# Mutating a minibinder against a Leptospira DUF1564 family protein

The target, a DUF1564 family protein from Leptospira: MEEKFVQYLIRKKVLRRIDLRVSSDLSLLWDFAVRKTGDPKFLYSHLLQSYRIRKVGGRLSQWEFRKFARNDSRKRICVDFRDYWESACLAYGHGTSVSGFMNALLELEKDRLSRPSALFGLDRVA

The starting minibinder: SEFVRRMMKGYKKVMPEMVEDLSEEADLSPSAQKSLEDISKEITKEMKKYVKRPKRLRSSDGEEESDRALLQAMDELKDEFFERIEKLFQ

Predicted complex (target, then binder):
Amino acid sequence: MEEKFVQYLIRKKVLRRIDLRVSSDLSLLWDFAVRKTGDPKFLYSHLLQSYRIRKVGGRLSQWEFRKFARNDSRKRICVDFRDYWESACLAYGHGTSVSGFMNALLELEKDRLSRPSALFGLDRVA
Amino acid sequence: SEFVRRMMKGYKKVMPEMVEDLSEEADLSPSAQKSLEDISKEITKEMKKYVKRPKRLRSSDGEEESDRALLQAMDELKDEFFERIEKLFQ
Repeated sequence: MEEKFVQYLIRKKVLRRIDLRVSSDLSLLWDFAVRKTGDPKFLYSHLLQSYRIRKVGGRLSQWEFRKFARNDSRKRICVDFRDYWESACLAYGHGTSVSGFMNALLELEKDRLSRPSALFGLDRVA
Repeated sequence: SEFVRRMMKGYKKVMPEMVEDLSEEADLSPSAQKSLEDISKEITKEMKKYVKRPKRLRSSDGEEESDRALLQAMDELKDEFFERIEKLFQ
């Protein structure tokens, strides 16, 4: 399954498998938002888009980025390589891990992601 | 700025990791892996020129516009990198 199918997905969609840590208090929000977008890669892309659109870079300069315990959630997901590249570079810019960075974006989007209709039209990457 | 310096450091670290991961996932031939490495080096070099270029920004939004311009350049170079990758896999 995995190697030949993954090669096909890479050729068609340029996807990267990652392990994303999600703090225990945000894990249910993550799962709820994934159900609304239909796929983790669409939520991941939305969070990165929110960084640019909402210009949160200044707020993140003073942010207390999360650290992850062994019992915090681990989300095994496939995301667009372009999104992973962007998130990793931005995480480095803010002095945190990819998981720390994405948890910060998730927290900043919490109210919007909790609304039933907030994620309509977020599957543009597909 | 410190953000830009850190981001460039991350960019230089992440690109080789992505090349290695993609080469393993796709089981690339040595020549295809070399082509991918060459593309990643060229894209990294273009990003470096962007980071080092002095820019005059003299509006009340100057720092935000500089960060936005950098993020736009990063997005354009990301698109170019993956466009060249797509040609490799055709």

All structures and outcomes here were computed, so treat them as plausible predictions that no experiment has checked.

## The binder's helices and the target surface

The first candidate combined D27L, in a binder loop, with K78D in helix 3, and ranked lower than the start. Asp27 had no stable contact, but Lys78 had lain against target Arg82 and Trp85 and formed a salt bridge with target Glu86. The mutant could not be placed reliably. Reversing that charge was the likelier cause, though it was not tested alone.

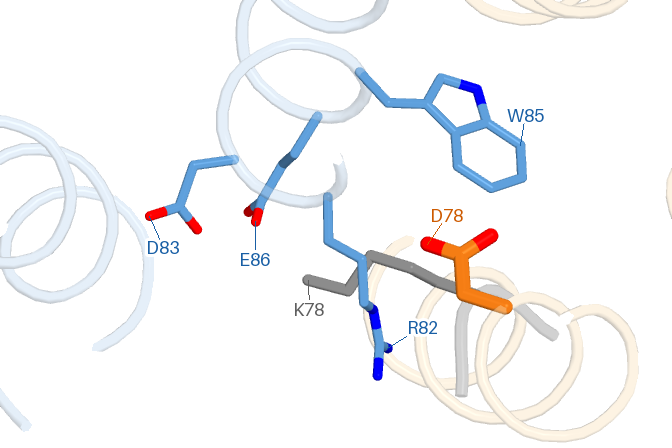
K78D near target Arg82, Asp83, Trp85 and Glu86, with the old side chain gray, the new one orange and target residues blue. Each close-up shows one of several predicted models, with close polar atoms joined by dashes; a bond that most other predictions lack is treated as absent in the text.

G10M, in helix 1, left computed binding about level. Glycine had only grazed target Tyr92, whereas methionine reached Ala88, Cys89 and Tyr92. Binder Arg6 also gained contact with that tyrosine, while binder Met74 lost target Glu86. Covering more of this patch brought no net benefit.

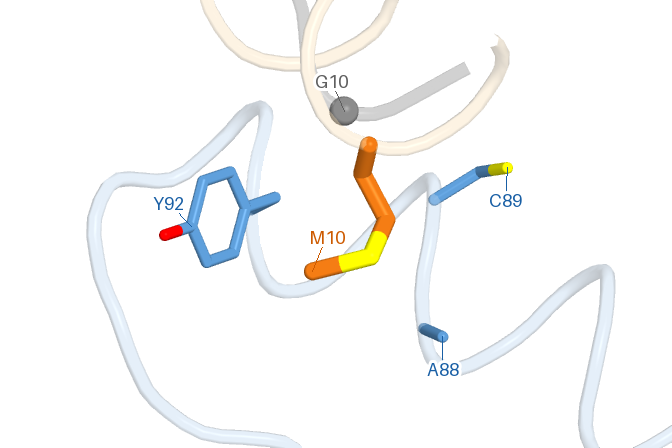
G10M beside target Ala88, Cys89 and Tyr92.

With E24G in helix 1 and E64L in helix 3, the modelled interface deteriorated. Position 24 had no lasting contact in either form, leucine lost Glu64's faint touch on target Lys55, and the binder shifted. Glycine may have loosened its helix, or the acid near Lys55 may have been useful.

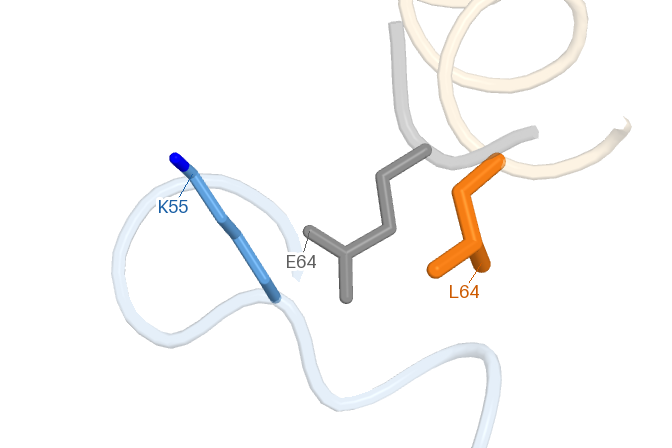
E64L with target Lys55.

D75E, in helix 3, made no real difference to the ranking. The longer acid exchanged an unfavorable approach to target Glu86 for a salt bridge with target Arg52. That looked like better electrostatics, and the contacts did not explain the flat result.

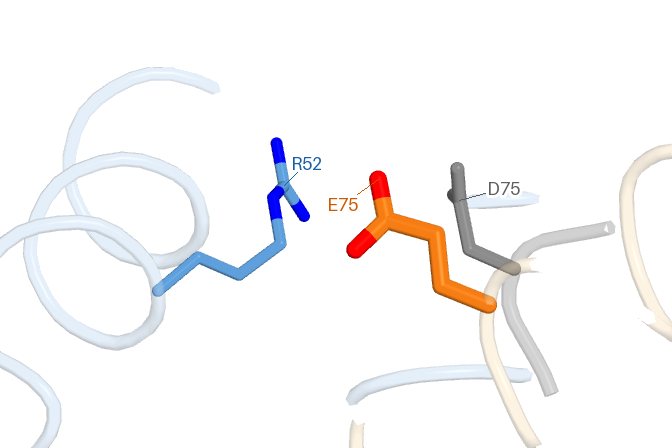
D75E with target Arg52.

Pairing K13N in helix 1 with I43V in helix 2 scored about even with the start. Binder Asn13 stayed against target Tyr92 and added a hydrogen bond to it, while position 43 made no consistent contact. Gains and losses elsewhere may have cancelled out.

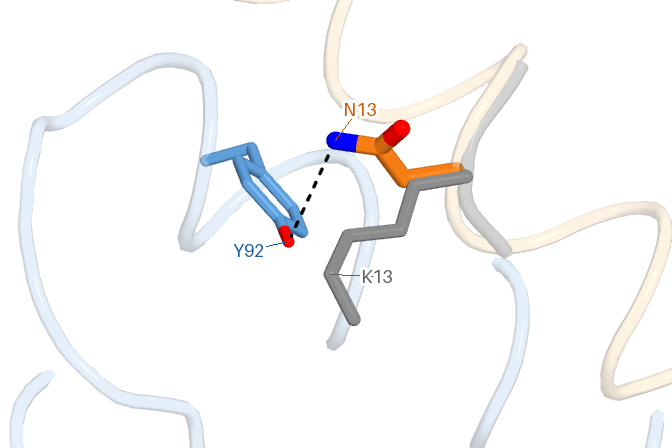
Binder K13N beside target Tyr92.

L71E and M74I, both in helix 3, sent computed binding sharply down. Leu71 had rested on target Tyr51, and Met74 on target Glu86 and Cys89, but the mutant had no dependable placement. Either a charge at a hydrophobic contact or a branched replacement for flexible methionine could have been responsible. The start remained the running best.

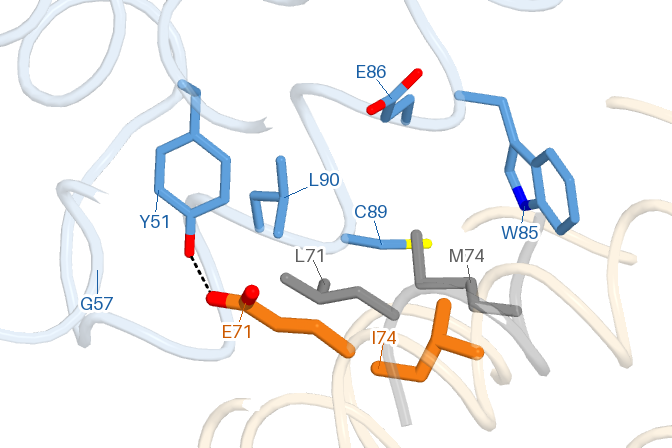
L71E and M74I among target Tyr51, Trp85, Glu86, Cys89 and Leu90.

## Target Trp85 and its surroundings

Y11N, in helix 1, ranked far higher and became the running best. The bulky tyrosine had leaned on target Trp85 and Cys89, whereas asparagine hydrogen-bonded to Trp85. Binder Met47 also reached that tryptophan, and binder Lys78 gained a salt bridge with target Asp83. A small polar residue probably gave the indole a partner while letting the other helices settle around it.

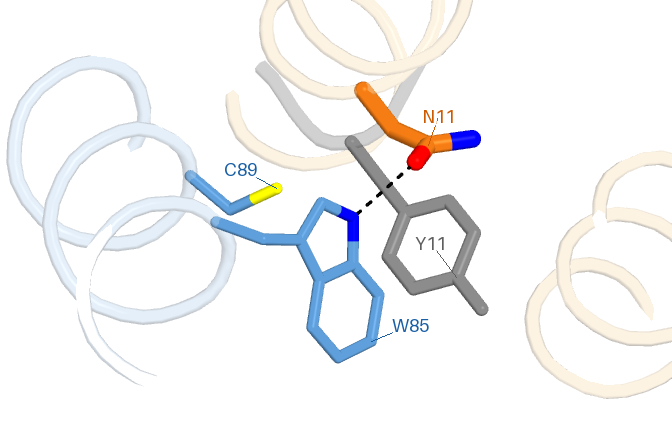
Y11N beside target Trp85 and Cys89.

Adding V14L to helix 1 of that design made the modelled interaction much weaker. Valine had touched target Tyr84 and Ala88, while leucine met Ala88 and Cys89. Binder Ile43, Met74 and Phe81 each lost a contact, suggesting that the longer side chain wedged the surfaces apart.

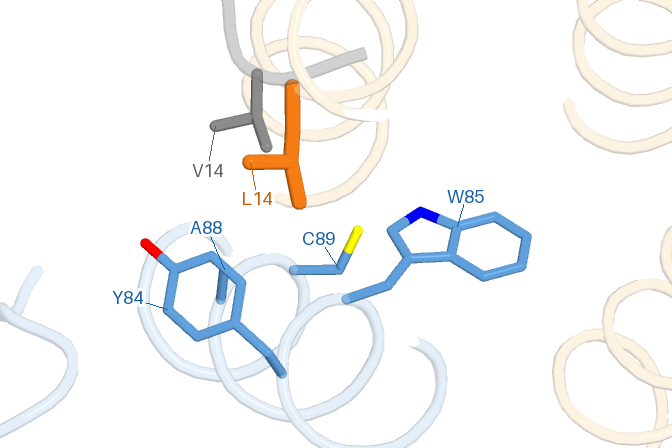
Binder V14L with target Tyr84, Trp85, Ala88 and Cys89.

A candidate carrying V14S and the helix 3 mutation F82V scored far below the running best. Binder Val14 had covered target Tyr84 and Ala88, and Phe82 had lain against target Ile10 and Arg82. No convincing arrangement emerged, plausibly because both mutations removed hydrophobic surface, though their effects could not be separated.

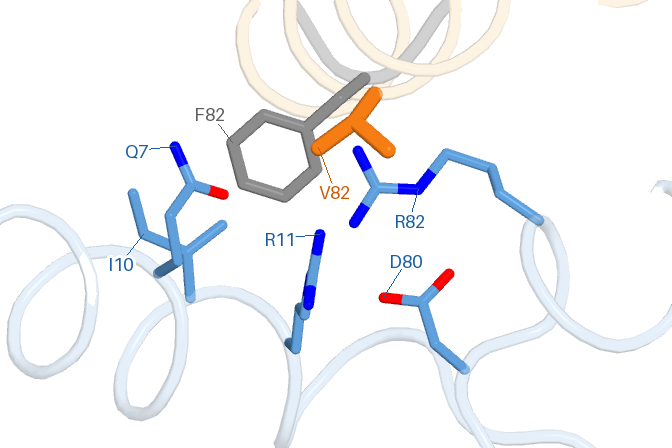
F82V, laid onto the earlier design's pose, near target Gln7, Ile10, Arg11, Asp80 and Arg82.

The modelled interface deteriorated greatly with M18H in helix 1 and D67E in helix 3. Met18 had spanned target Phe81 and Trp85; histidine kept the former but traded the tryptophan for target Lys13. Position 67 swapped a salt bridge with target Lys55 for a hydrogen bond to target Tyr51, and the binder moved. Either exchange could have outweighed the new polar contacts elsewhere.

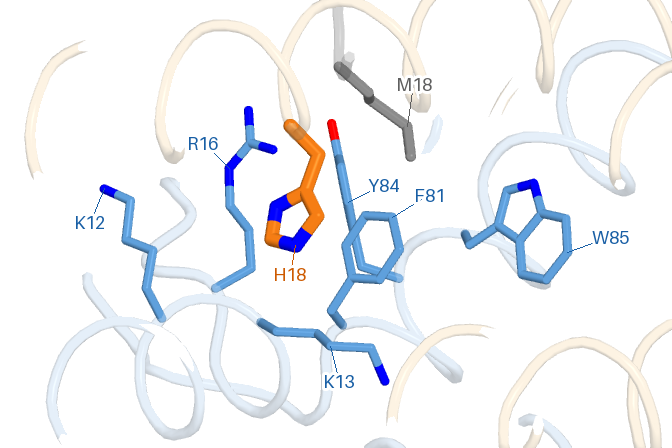
M18H among target Lys13, Arg16, Phe81, Tyr84 and Trp85.

Computed binding went down with D75N. In the running best, binder Asp75 now formed a salt bridge with target Arg52, which the neutral amide hardly reached. Since the two side chains are similar in size, the charge was probably what mattered.

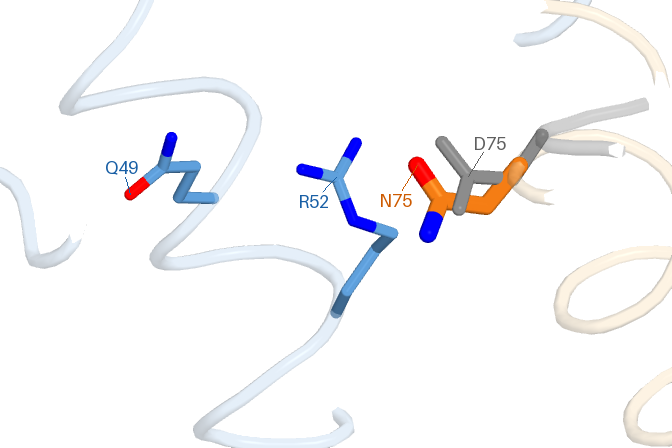
D75N near target Gln49 and Arg52.

N11I ranked lower than the running best. Isoleucine touched target Cys89 but could not hydrogen-bond to Trp85, and binder Ile43 and Met47 both lost that tryptophan. Together with the tyrosine result, this suggested that position 11 benefited from polarity as well as modest size.

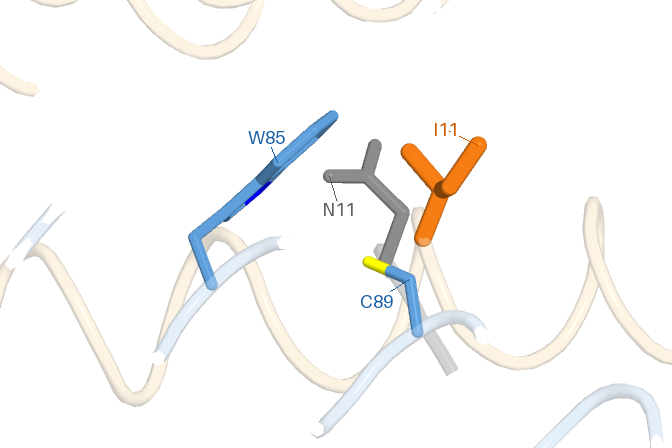
N11I beside target Trp85 and Cys89.

## The flanks near target Tyr51 and Phe81

With L71F, the modelled interaction got far weaker. The ring kept leucine's contact with target Tyr51 but met Leu90 instead of Lys55. Like charges also drew together: binder Arg68 with target Lys55, and binder Asp75 with target Glu86. The added bulk may have nudged helix 3 into a poorer electrostatic setting.

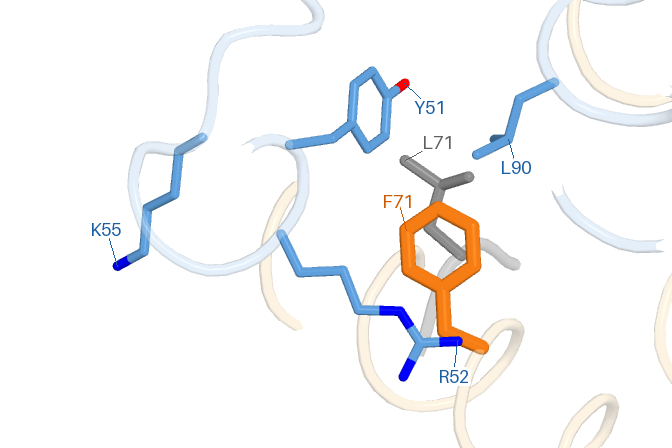
L71F among target Tyr51, Arg52, Lys55 and Leu90.

F3N and L22Y, at opposite ends of helix 1, together ranked far lower. Phe3 had covered target Gly93 and His94, and Leu22 had touched target Phe81. The mutant's position was too uncertain to interpret, so losing the ring at position 3 and adding a phenol at position 22 both remained suspects.

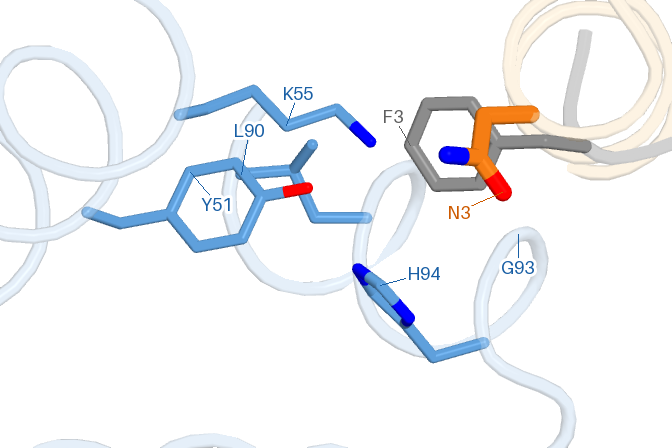
F3N, laid onto the earlier design's pose, near target Tyr51, Leu90, Gly93 and His94.

K9E with L22F, both in helix 1, improved the modelled interface, and the pair was carried forward. Position 9 only skimmed target Tyr92 with either charge. Phe22 kept leucine's contact with target Phe81 and extended to target Lys13 and Val14. The broader ring seemed the likelier contributor, although neither mutation was isolated.

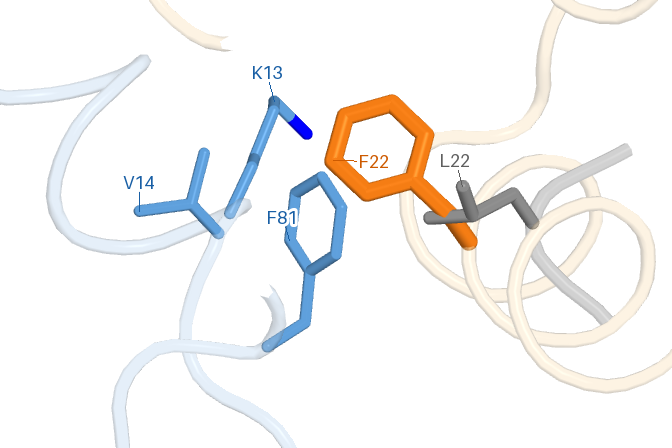
L22F with target Lys13, Val14 and Phe81.

M74F scored below this new running best. Phenylalanine retained target Trp85 and Cys89 but lost methionine's contact with Glu86, while binder Met18, Phe22 and Ile43 each lost a contact too. A rigid ring apparently fitted this central spot less well than a flexible chain.

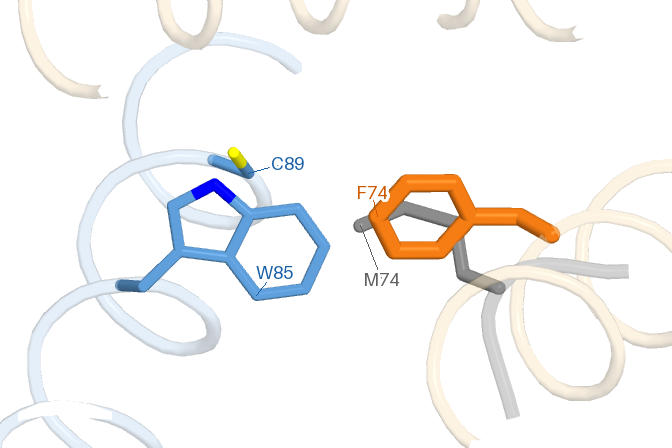
M74F beside target Trp85 and Cys89, with the old binder laid onto the new pose.

Computed binding dropped steeply when V14L was combined with L71N. Binder Val14 had sat against target Tyr84 and Ala88, and Leu71 against target Tyr51, but the mutant gave no trustworthy complex. V14L had already been costly alone, so the effect of Asn71 remained unclear.

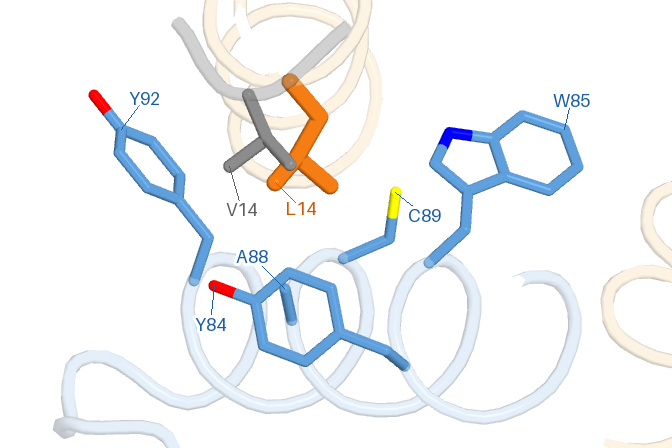
Binder V14L among target Tyr84, Trp85, Ala88, Cys89 and Tyr92.

F3Y in helix 1 and L77I in helix 3 made the modelled interaction stronger, and both were kept. As the binder shifted, position 3 left target Gly93 and His94 for Tyr51, Arg52, Glu86 and Leu90, hydrogen-bonding to that glutamate. Binder Arg6 gained hydrogen bonds to target Ser61 and the Gly93 backbone, though binder Asp21 lost its salt bridge with target Arg16. Ile77 gave up leucine's marginal touch on target Trp85. The new hydroxyl plausibly drove the gain, but L77I may have helped.

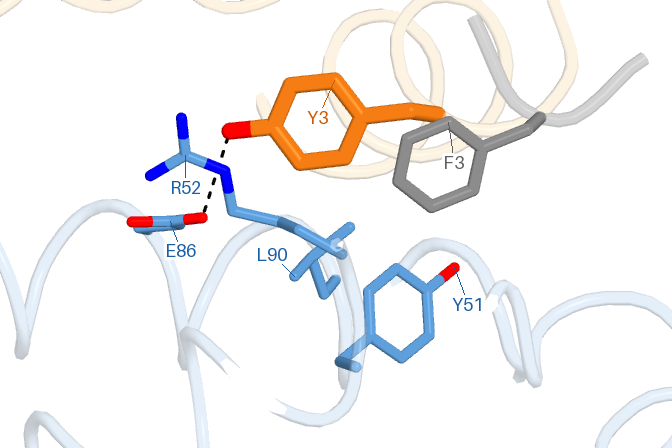
F3Y with target Tyr51, Arg52, Glu86 and Leu90, the old binder laid onto the new pose.

## The whole interface

That candidate was the overall best. It carried F3Y, K9E, Y11N, L22F and L77I, ranked far above the start and had a confidently predicted interface.

Its sequence: SEYVRRMMEGNKKVMPEMVEDFSEEADLSPSAQKSLEDISKEITKEMKKYVKRPKRLRSSDGEEESDRALLQAMDEIKDEFFERIEKLFQ

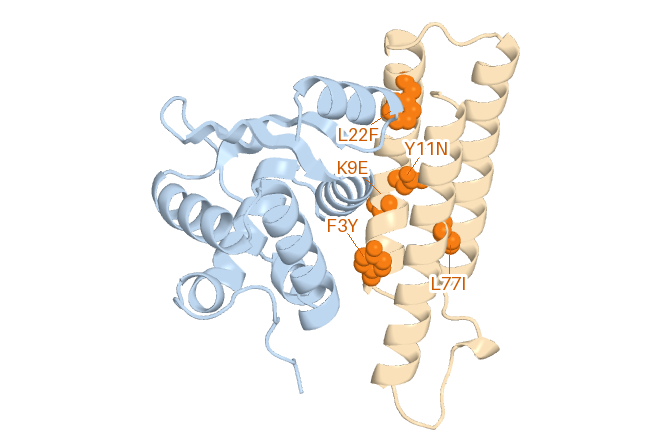
The final complex, with the target pale blue, the binder pale orange and side chains that differ from the start as orange spheres.

The predictions favored a binder that surrounds target Trp85 with a small hydrogen-bonding residue, Asn11, and hydrophobic neighbors such as Met7, Met18, Met47 and Phe82. On the flanks, they favored aromatic residues, each introduced alongside another mutation: Tyr3 reaching target Glu86, and Phe22 against target Lys13 and Phe81. Complementary charges completed the interface, with binder Asp67, Asp75 and Lys78 pairing with target Lys55, Arg52 and Glu86, respectively.

They argued against extra bulk at binder positions 14, 71 and 74, where valine, leucine and methionine fared best, and against tyrosine or isoleucine at 11 or a neutral amide at 75. Less directly, the paired mutations cautioned against reversing the charge of binder Lys78 or making its hydrophobic neighbors at the interface smaller or more polar.